User: What is the target, and where does the binder sit?

Advisor: It is a DNA G/T mismatch repair endonuclease. The site is mostly helical, with aromatic side chains among charged ones, and a 65-residue minibinder meets it mainly through two helices. All structures and binding changes here are computed, with no measurement to confirm them.

User: Here is the target: MTDVFTPEKRSWVMSRIRSKGTGIDIKMKEILTHTGIKFEMYPQIPGNPDFASRRLGITVFCDGDFWHGYDYRRGKIPKKQFWRNKIECNMERDLYVSGMLRSNGWSVLRFWEHDIDGNPDKCSGKIQRKIRERSARRGSKQSGRGSGRRAARHDSR

And the starting binder: GVSVVYNPETDTFTVTGDGFTVVVPAGASYDRIGRKLVEELADLSDDDVLRVMWETLKAVERHRQ

Folding the sequences together gives this model.
Amino acid sequence: MTDVFTPEKRSWVMSRIRSKGTGIDIKMKEILTHTGIKFEMYPQIPGNPDFASRRLGITVFCDGDFWHGYDYRRGKIPKKQFWRNKIECNMERDLYVSGMLRSNGWSVLRFWEHDIDGNPDKCSGKIQRKIRERSARRGSKQSGRGSGRRAARHDSR
Amino acid sequence: GVSVVYNPETDTFTVTGDGFTVVVPAGASYDRIGRKLVEELADLSDDDVLRVMWETLKAVERHRQ
Repeated sequence: MTDVFTPEKRSWVMSRIRSKGTGIDIKMKEILTHTGIKFEMYPQIPGNPDFASRRLGITVFCDGDFWHGYDYRRGKIPKKQFWRNKIECNMERDLYVSGMLRSNGWSVLRFWEHDIDGNPDKCSGKIQRKIRERSARRGSKQSGRGSGRRAARHDSR
Repeated sequence: GVSVVYNPETDTFTVTGDGFTVVVPAGASYDRIGRKLVEELADLSDDDVLRVMWETLKAVERHRQ
């Protein structure tokens, strides 16, 4: 009997390579644990962030360099169009998901695999700044005084 | 078919099929495993690469449980 490679199996594969690496997610969990803020791993939140703090409204994504487009943007692209299309689709989905989460009140932090592995202090610094920013909002009462919009606010990819 | 065997001496999986052998570190992220398979199996059809990915990731996931 031939083992059929179904659309469901194909979707499973693409979902796994797009998201969770056990090693990188464990490293990020360690970074987040040292903050003293409770982060839920793999929360049931639209967009499937790897971690979230519901109390502070922070989501965290751990993006692999290849499938989320770090290498692609630097000219290291697959020869076959099929794989290029997969990477481009993931990049478009990342933008959509980040925008959707922000429109629903979440802060979105995205970290490249290579930064998590090789530059964890940089990642920790960005996380701590966001924790302080969101903690200050809770402490500034419910008066609705928002921080001024700044043109220099960038996605932390 | 595709064979995926864990080597505890090197902490790697050896992925073997018709005309190929690829070795992936057991601790590598799924992103890096998928990248390596795309790069090393360029002679296979896209569907065959996905099938090898399926077998490899299932084995890795099973090992980590």

Each step makes a swap in the parent sequence, meaning the best binder so far. Is S29→F neutral as far as binding goes?

Advisor: No, it is predicted to be very detrimental. The binder's S29, in a loop, hydrogen-bonds to the target's E113. Phenylalanine cannot make that bond and needs more room, but the variant has no reliable pose, so the cause is uncertain.

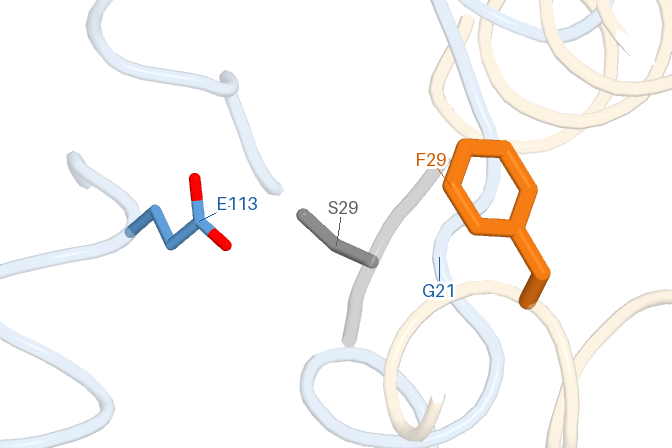
S29→F overlaid on the parent's pose near target G21 and E113, with the old side chain gray, the new one orange and target residues blue. The close-ups each come from a single predicted structure, whose polar contacts are dashed; the text counts only contacts that most of the models share.

User: What happens to binding in the Y30→H variant?

Advisor: It is predicted to go up. On the binder's first helix, tyrosine rests against target R16. Histidine keeps that contact, adds target T22 and hydrogen-bonds to the target backbone at R16 and K20. Its compact, polar ring may suit those backbone groups better. Elsewhere, binder R64 loses its hydrogen bond to T22, and binder E55 is no longer near the like-charged target D3. Y30→H joins the parent sequence.

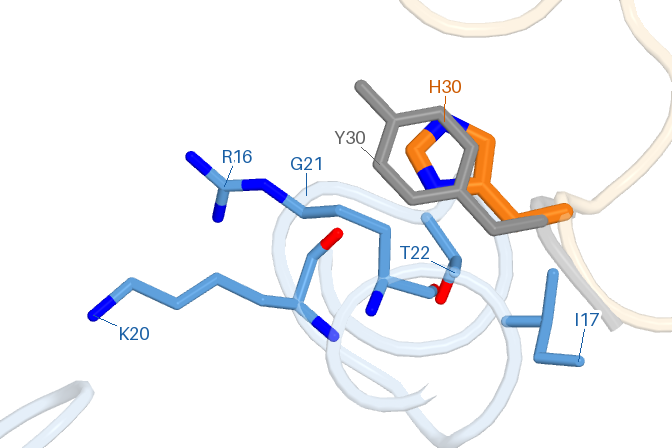
Y30→H beside target R16, K20 and T22.

User: If D47→E were the only difference from the parent sequence, would binding remain the same?

Advisor: Yes, it is expected to stay about the same. Either acid on the binder's second helix forms a salt bridge with target R10. The longer glutamate also reaches target F5, to no evident benefit, so the parent keeps D47.

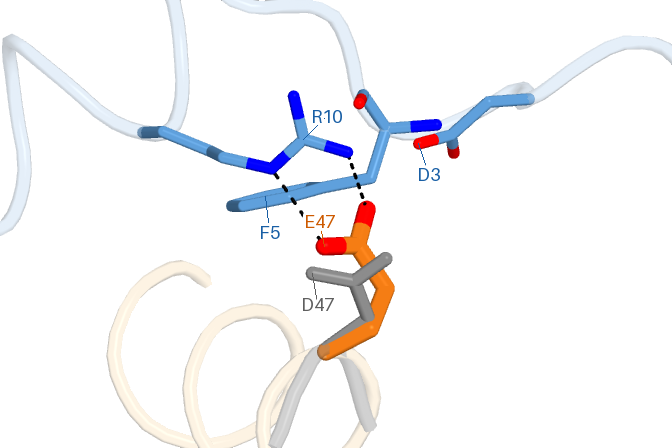
D47→E with target D3, F5 and R10.

User: Is M53→I a neutral change?

Advisor: No, it is computed to be detrimental. From the second helix, methionine touches the target's V13, W67 and W83, while isoleucine retains only V13. The shorter, branched side chain seems unable to reach the tryptophans as flexible methionine does.

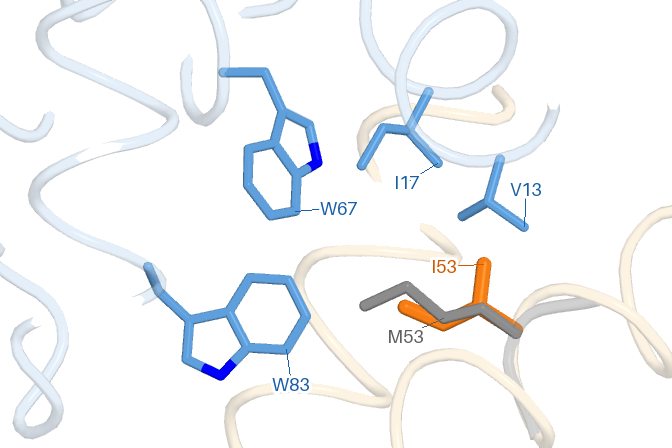
M53→I among target V13, W67 and W83.

User: What happens to binding with R35→W?

Advisor: It stays roughly put in the prediction. Binder R35, on the first helix, lies against target F66 and forms a salt bridge with target D71. Tryptophan gives up the bridge but contacts the target's F66, K76 and P78, so its broad surface may compensate. Meanwhile, binder D46 gains a hydrogen bond to target W83, and binder M53 leaves target W67. The parent keeps arginine.

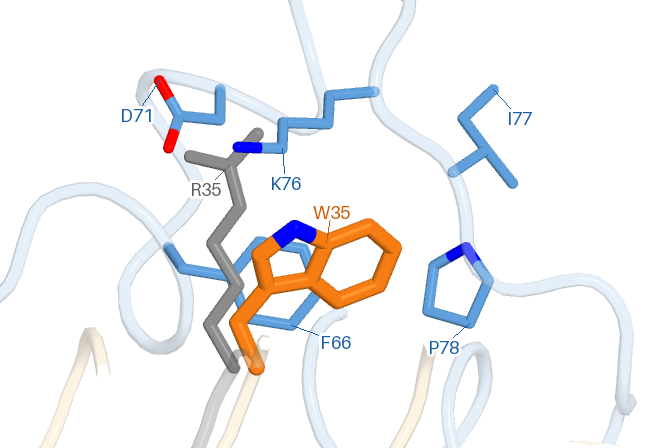
R35→W near target F66, D71, K76 and P78.

User: If R35→V were the only difference, would binding hold?

Advisor: No, it is predicted to fall sharply. Valine still touches target F66 but loses the bridge to D71, and appears too short to gain anything in exchange. Binder S29 also loses its bond to target E113, and binder H30 loses its bond to the target's R16 backbone and its contact with T22.

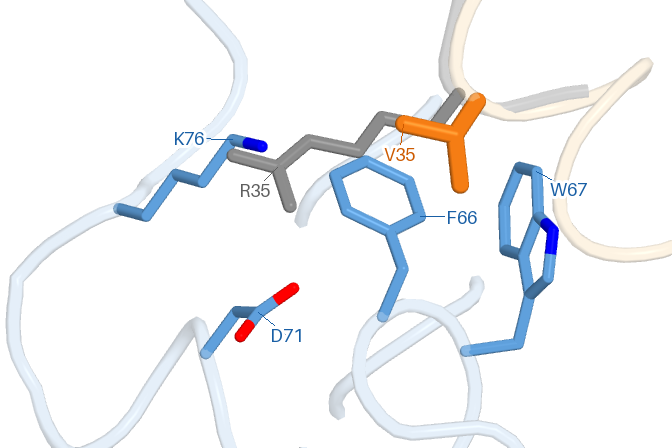
R35→V with target F66, W67 and D71.

User: Is L44→Q neutral for binding?

Advisor: Yes, it is modelled as about neutral. This binder loop residue hydrogen-bonds to target K80 through its backbone, and glutamine does likewise, which probably explains the tolerance. Leucine stays in the parent.

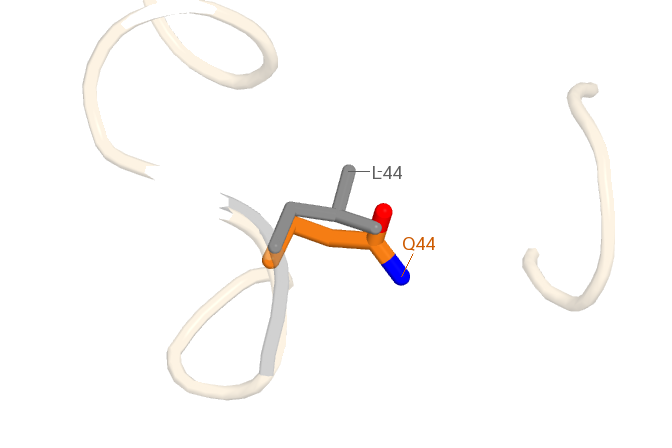
L44→Q, with no target residue close enough to be drawn.

User: How does binding respond to R35→N?

Advisor: It is expected to drop steeply. Asparagine is short and uncharged, so it plausibly replaces neither arginine's bridge to target D71 nor its packing against F66. That is an inference from chemistry, since the variant cannot be placed with confidence.

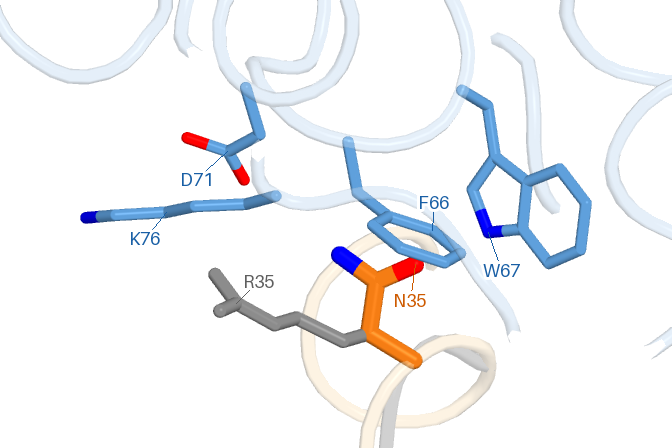
R35→N overlaid on the parent's pose near target F66 and D71.

User: With R35→L as the only change, would binding remain the same?

Advisor: No, predicted binding decreases, though less than with valine or asparagine. Leucine contacts target F66 and K76 but cannot pair with D71. Binder M53 gains target I17, while the backbone of binder D31 loses a hydrogen bond to target W67. Leucine's intermediate reach may partly offset the missing bridge.

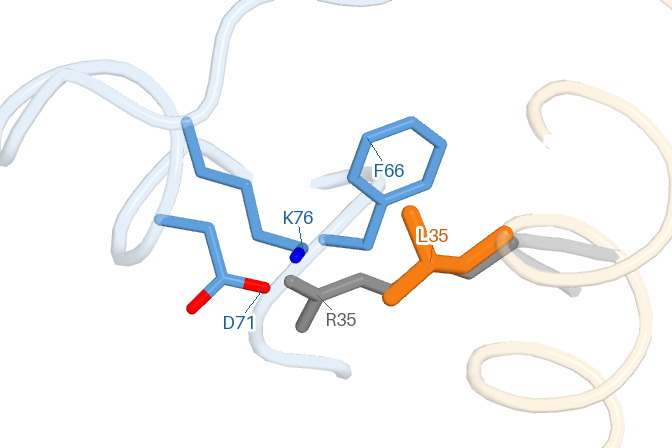
R35→L beside target F66, D71 and K76.

User: Is L57→F a neutral change as far as binding goes?

Advisor: No, it is predicted to be beneficial. Leucine on the second helix touches only target W12, whereas phenylalanine spans the target's W12, V13, R16 and I17. The larger ring probably covers this helical face more fully. Binder V38 also gains target F66, and binder A42 and D43 engage target K79, although binder S29 and H30 lose their hydrogen bonds and H30 leaves target T22. L57→F is carried forward with Y30→H.

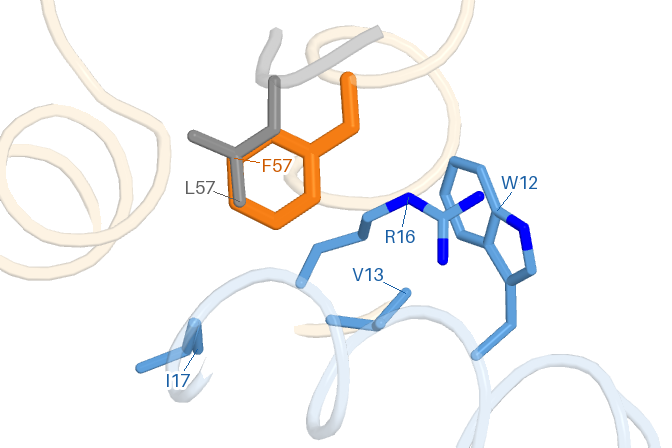
L57→F with target W12, V13, R16 and I17.

User: What happens to binding in the A42→D variant?

Advisor: Computed binding goes down. Alanine in this binder loop sits against target K79, while aspartate instead makes a backbone hydrogen bond to target K80. Binder D43 loses its salt bridge to K79, and binder V38 leaves target F66. Those losses may outweigh the contacts binder D31 gains with target G64 and W67.

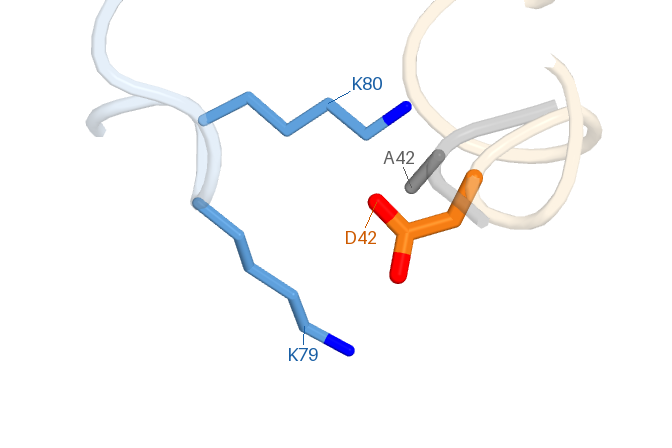
A42→D near target K79 and K80.

User: If G34→S were the only difference, would binding be unchanged?

Advisor: No, it is expected to increase. Glycine on the first helix only grazes target W67. Serine nestles against both F66 and W67 and hydrogen-bonds to the latter, apparently filling a small gap. Binder S29 regains its bond to target E113, and binder H30 and D31 pick up target T22 and G64, respectively. In return, target W67 loses binder V38 and a bond from the D31 backbone, and binder A42 leaves target K79. G34→S enters the parent sequence.

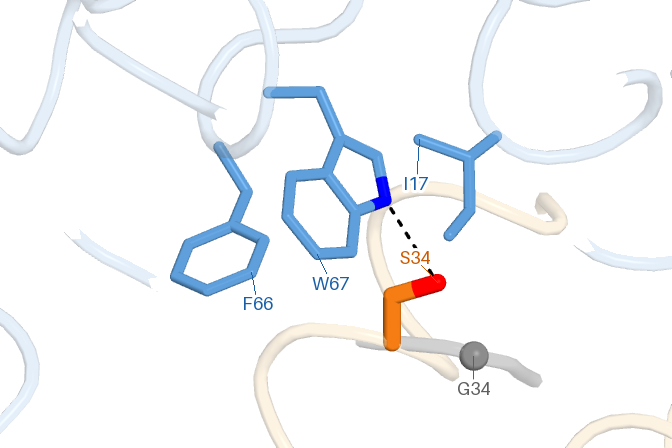
G34→S beside target I17, F66 and W67.

User: Is D46→E neutral?

Advisor: No, it is predicted to be strongly detrimental. Binder D46, on the second helix, forms a salt bridge with target K80 and leans on target F82. Glutamate preserves the charge, so its extra length may be the problem, but there is no dependable pose to show this.

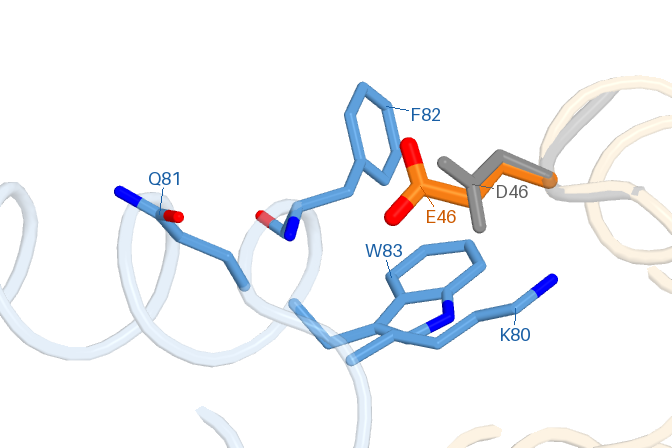
D46→E overlaid on the parent's pose near target K80, F82 and W83.

User: What does L50→P do to binding?

Advisor: Modelled binding drops a long way. Binder L50 sits among the target's F5, M14, F82 and W83. Proline loses F82, and binder K58 comes away from target W12. Proline also lacks the backbone hydrogen that helices rely on, so it may distort the second helix.

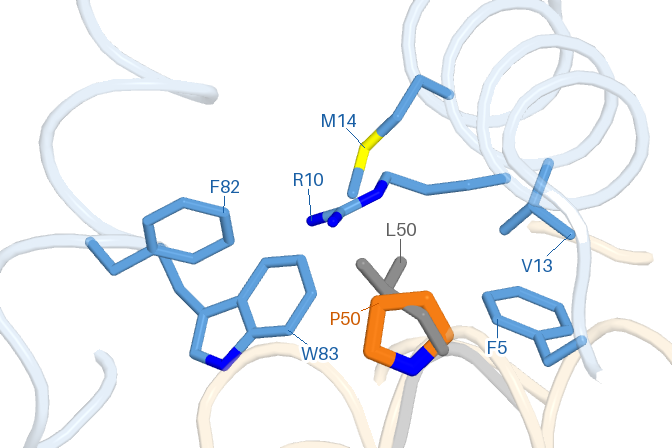
L50→P among target F5, M14, F82 and W83.

User: Would binding remain the same with R35→K alone?

Advisor: Yes, approximately, according to the prediction. Like arginine, lysine touches target F66, bridges to D71 and sits near the like-charged K76. Taken together, the swaps here suggest a need for either a long positive side chain or a large ring. The parent keeps R35.

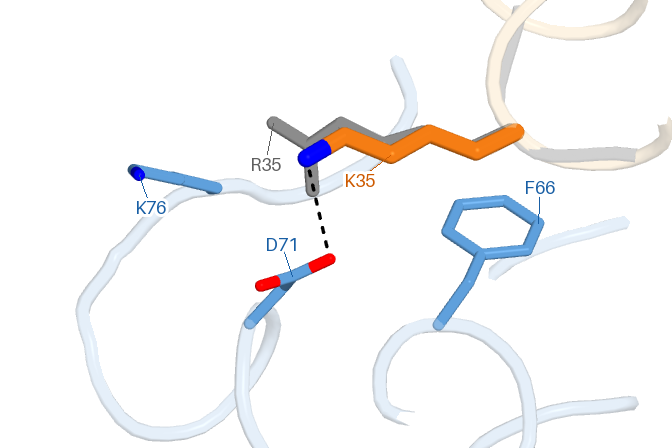
R35→K with target F66, D71 and K76.

User: Is R51→E a neutral swap?

Advisor: No, it is computed to be highly detrimental. Arginine on the second helix rests on target F5. Glutamate loses that contact and brings a negative charge close to target D3, so lost packing and repulsion probably both contribute.

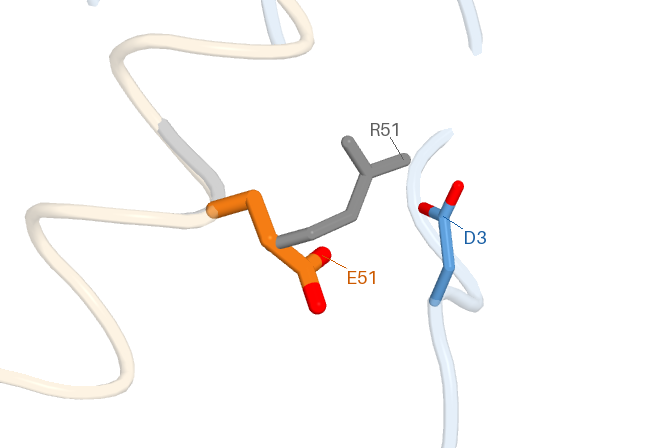
R51→E near target D3, with the parent overlaid on the new pose.

User: What happens to binding with D47→Y?

Advisor: It is predicted to go down markedly. Tyrosine lies against target R10 but cannot form aspartate's salt bridge, and binder H30 loses target T22. Since glutamate is tolerated here, the negative charge seems to be what matters.

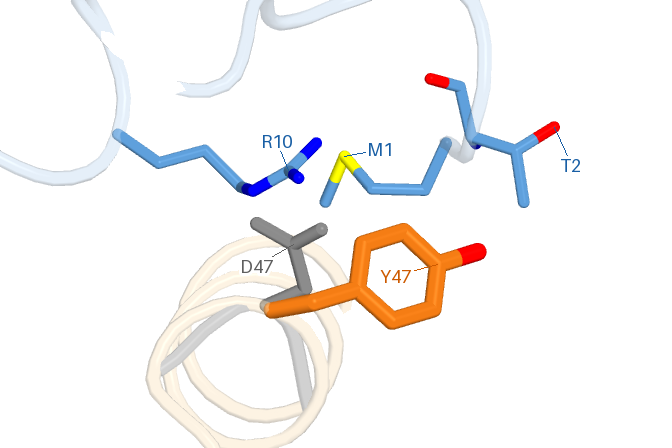
D47→Y near target M1, T2 and R10, with the parent overlaid on the new pose.

User: If L50→Y were the only difference, would binding stay the same?

Advisor: No, a large decrease is expected. Tyrosine keeps target M14 and W83, hydrogen-bonds to W83 and adds R10 and V13, but it loses target F5 and F82, and the binder sits differently. The bulky, polar-tipped ring probably cannot fit where leucine does.

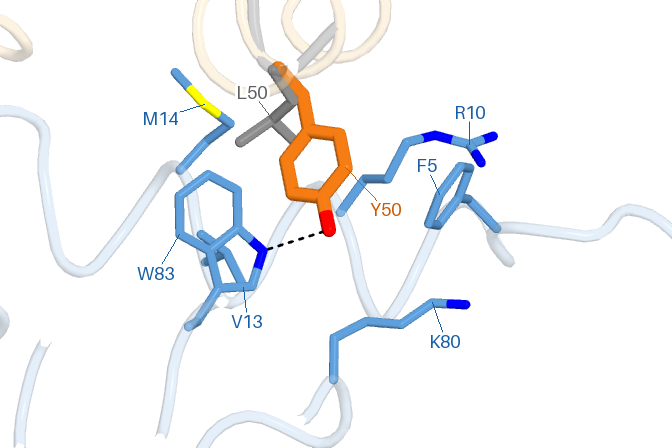
L50→Y among target F5, R10, V13, M14 and W83, with the parent overlaid on the new pose.

User: Is E61→F neutral as far as binding goes?

Advisor: Yes, it is predicted to be roughly neutral. Glutamate on the second helix touches target W12 and forms a salt bridge with target R16, while phenylalanine makes no consistent contact. Binder H30 and K58 also lose target T22 and W12, respectively. The contacts do not explain why this costs so little. The parent keeps E61.

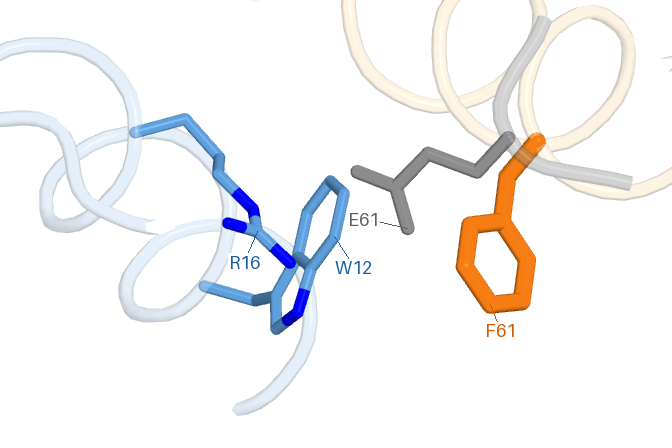
E61→F beside target W12 and R16.

User: Which design is best overall?

Advisor: The one carrying Y30→H + G34→S + L57→F. It is predicted to bind far better than the starting design, with a confidently modelled interface.

Its sequence is: GVSVVYNPETDTFTVTGDGFTVVVPAGASHDRISRKLVEELADLSDDDVLRVMWETFKAVERHRQ

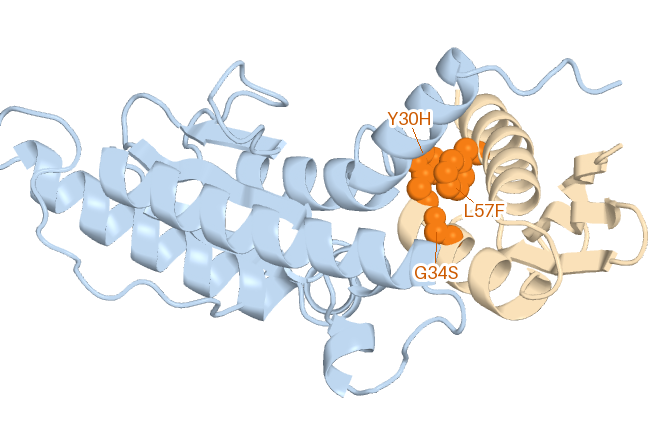
The whole final complex, with the target pale blue, the binder pale orange and the side chains from Y30→H + G34→S + L57→F as orange spheres.

User: What does this target want from a binder?

Advisor: The predictions favor closely fitted packing on its aromatic residues, bordered by matching charges. On the binder's first helix, that means histidine at 30 beside target R16 and T22, and a small hydrogen-bonding serine at 34 against target F66 and W67. On the second, it means leucine at 50 among target F5, M14, F82 and W83, flexible methionine at 53 reaching target W83, and phenylalanine at 57 on target W12 and R16.

Around that core, they favor binder S29 bonded to target E113, aspartate at 46 facing target K80, either acid at 47 facing target R10, and arginine at 51 on target F5. Binder position 35 suits arginine or lysine paired with target D71, or tryptophan with its wider packing. Binder D31, R32, V38, V49, W54 and K58 also line the interface, but no swap tests them, while positions 44 and 61 each tolerate the one alternative tried.

The predictions argue against phenylalanine at binder position 29, shorter uncharged side chains at 35, aspartate at 42, glutamate at 46 or 51, tyrosine at 47, proline or tyrosine at 50, and isoleucine at 53. Even where a swap preserves charge or hydrophobicity, they favor attention to its length and shape.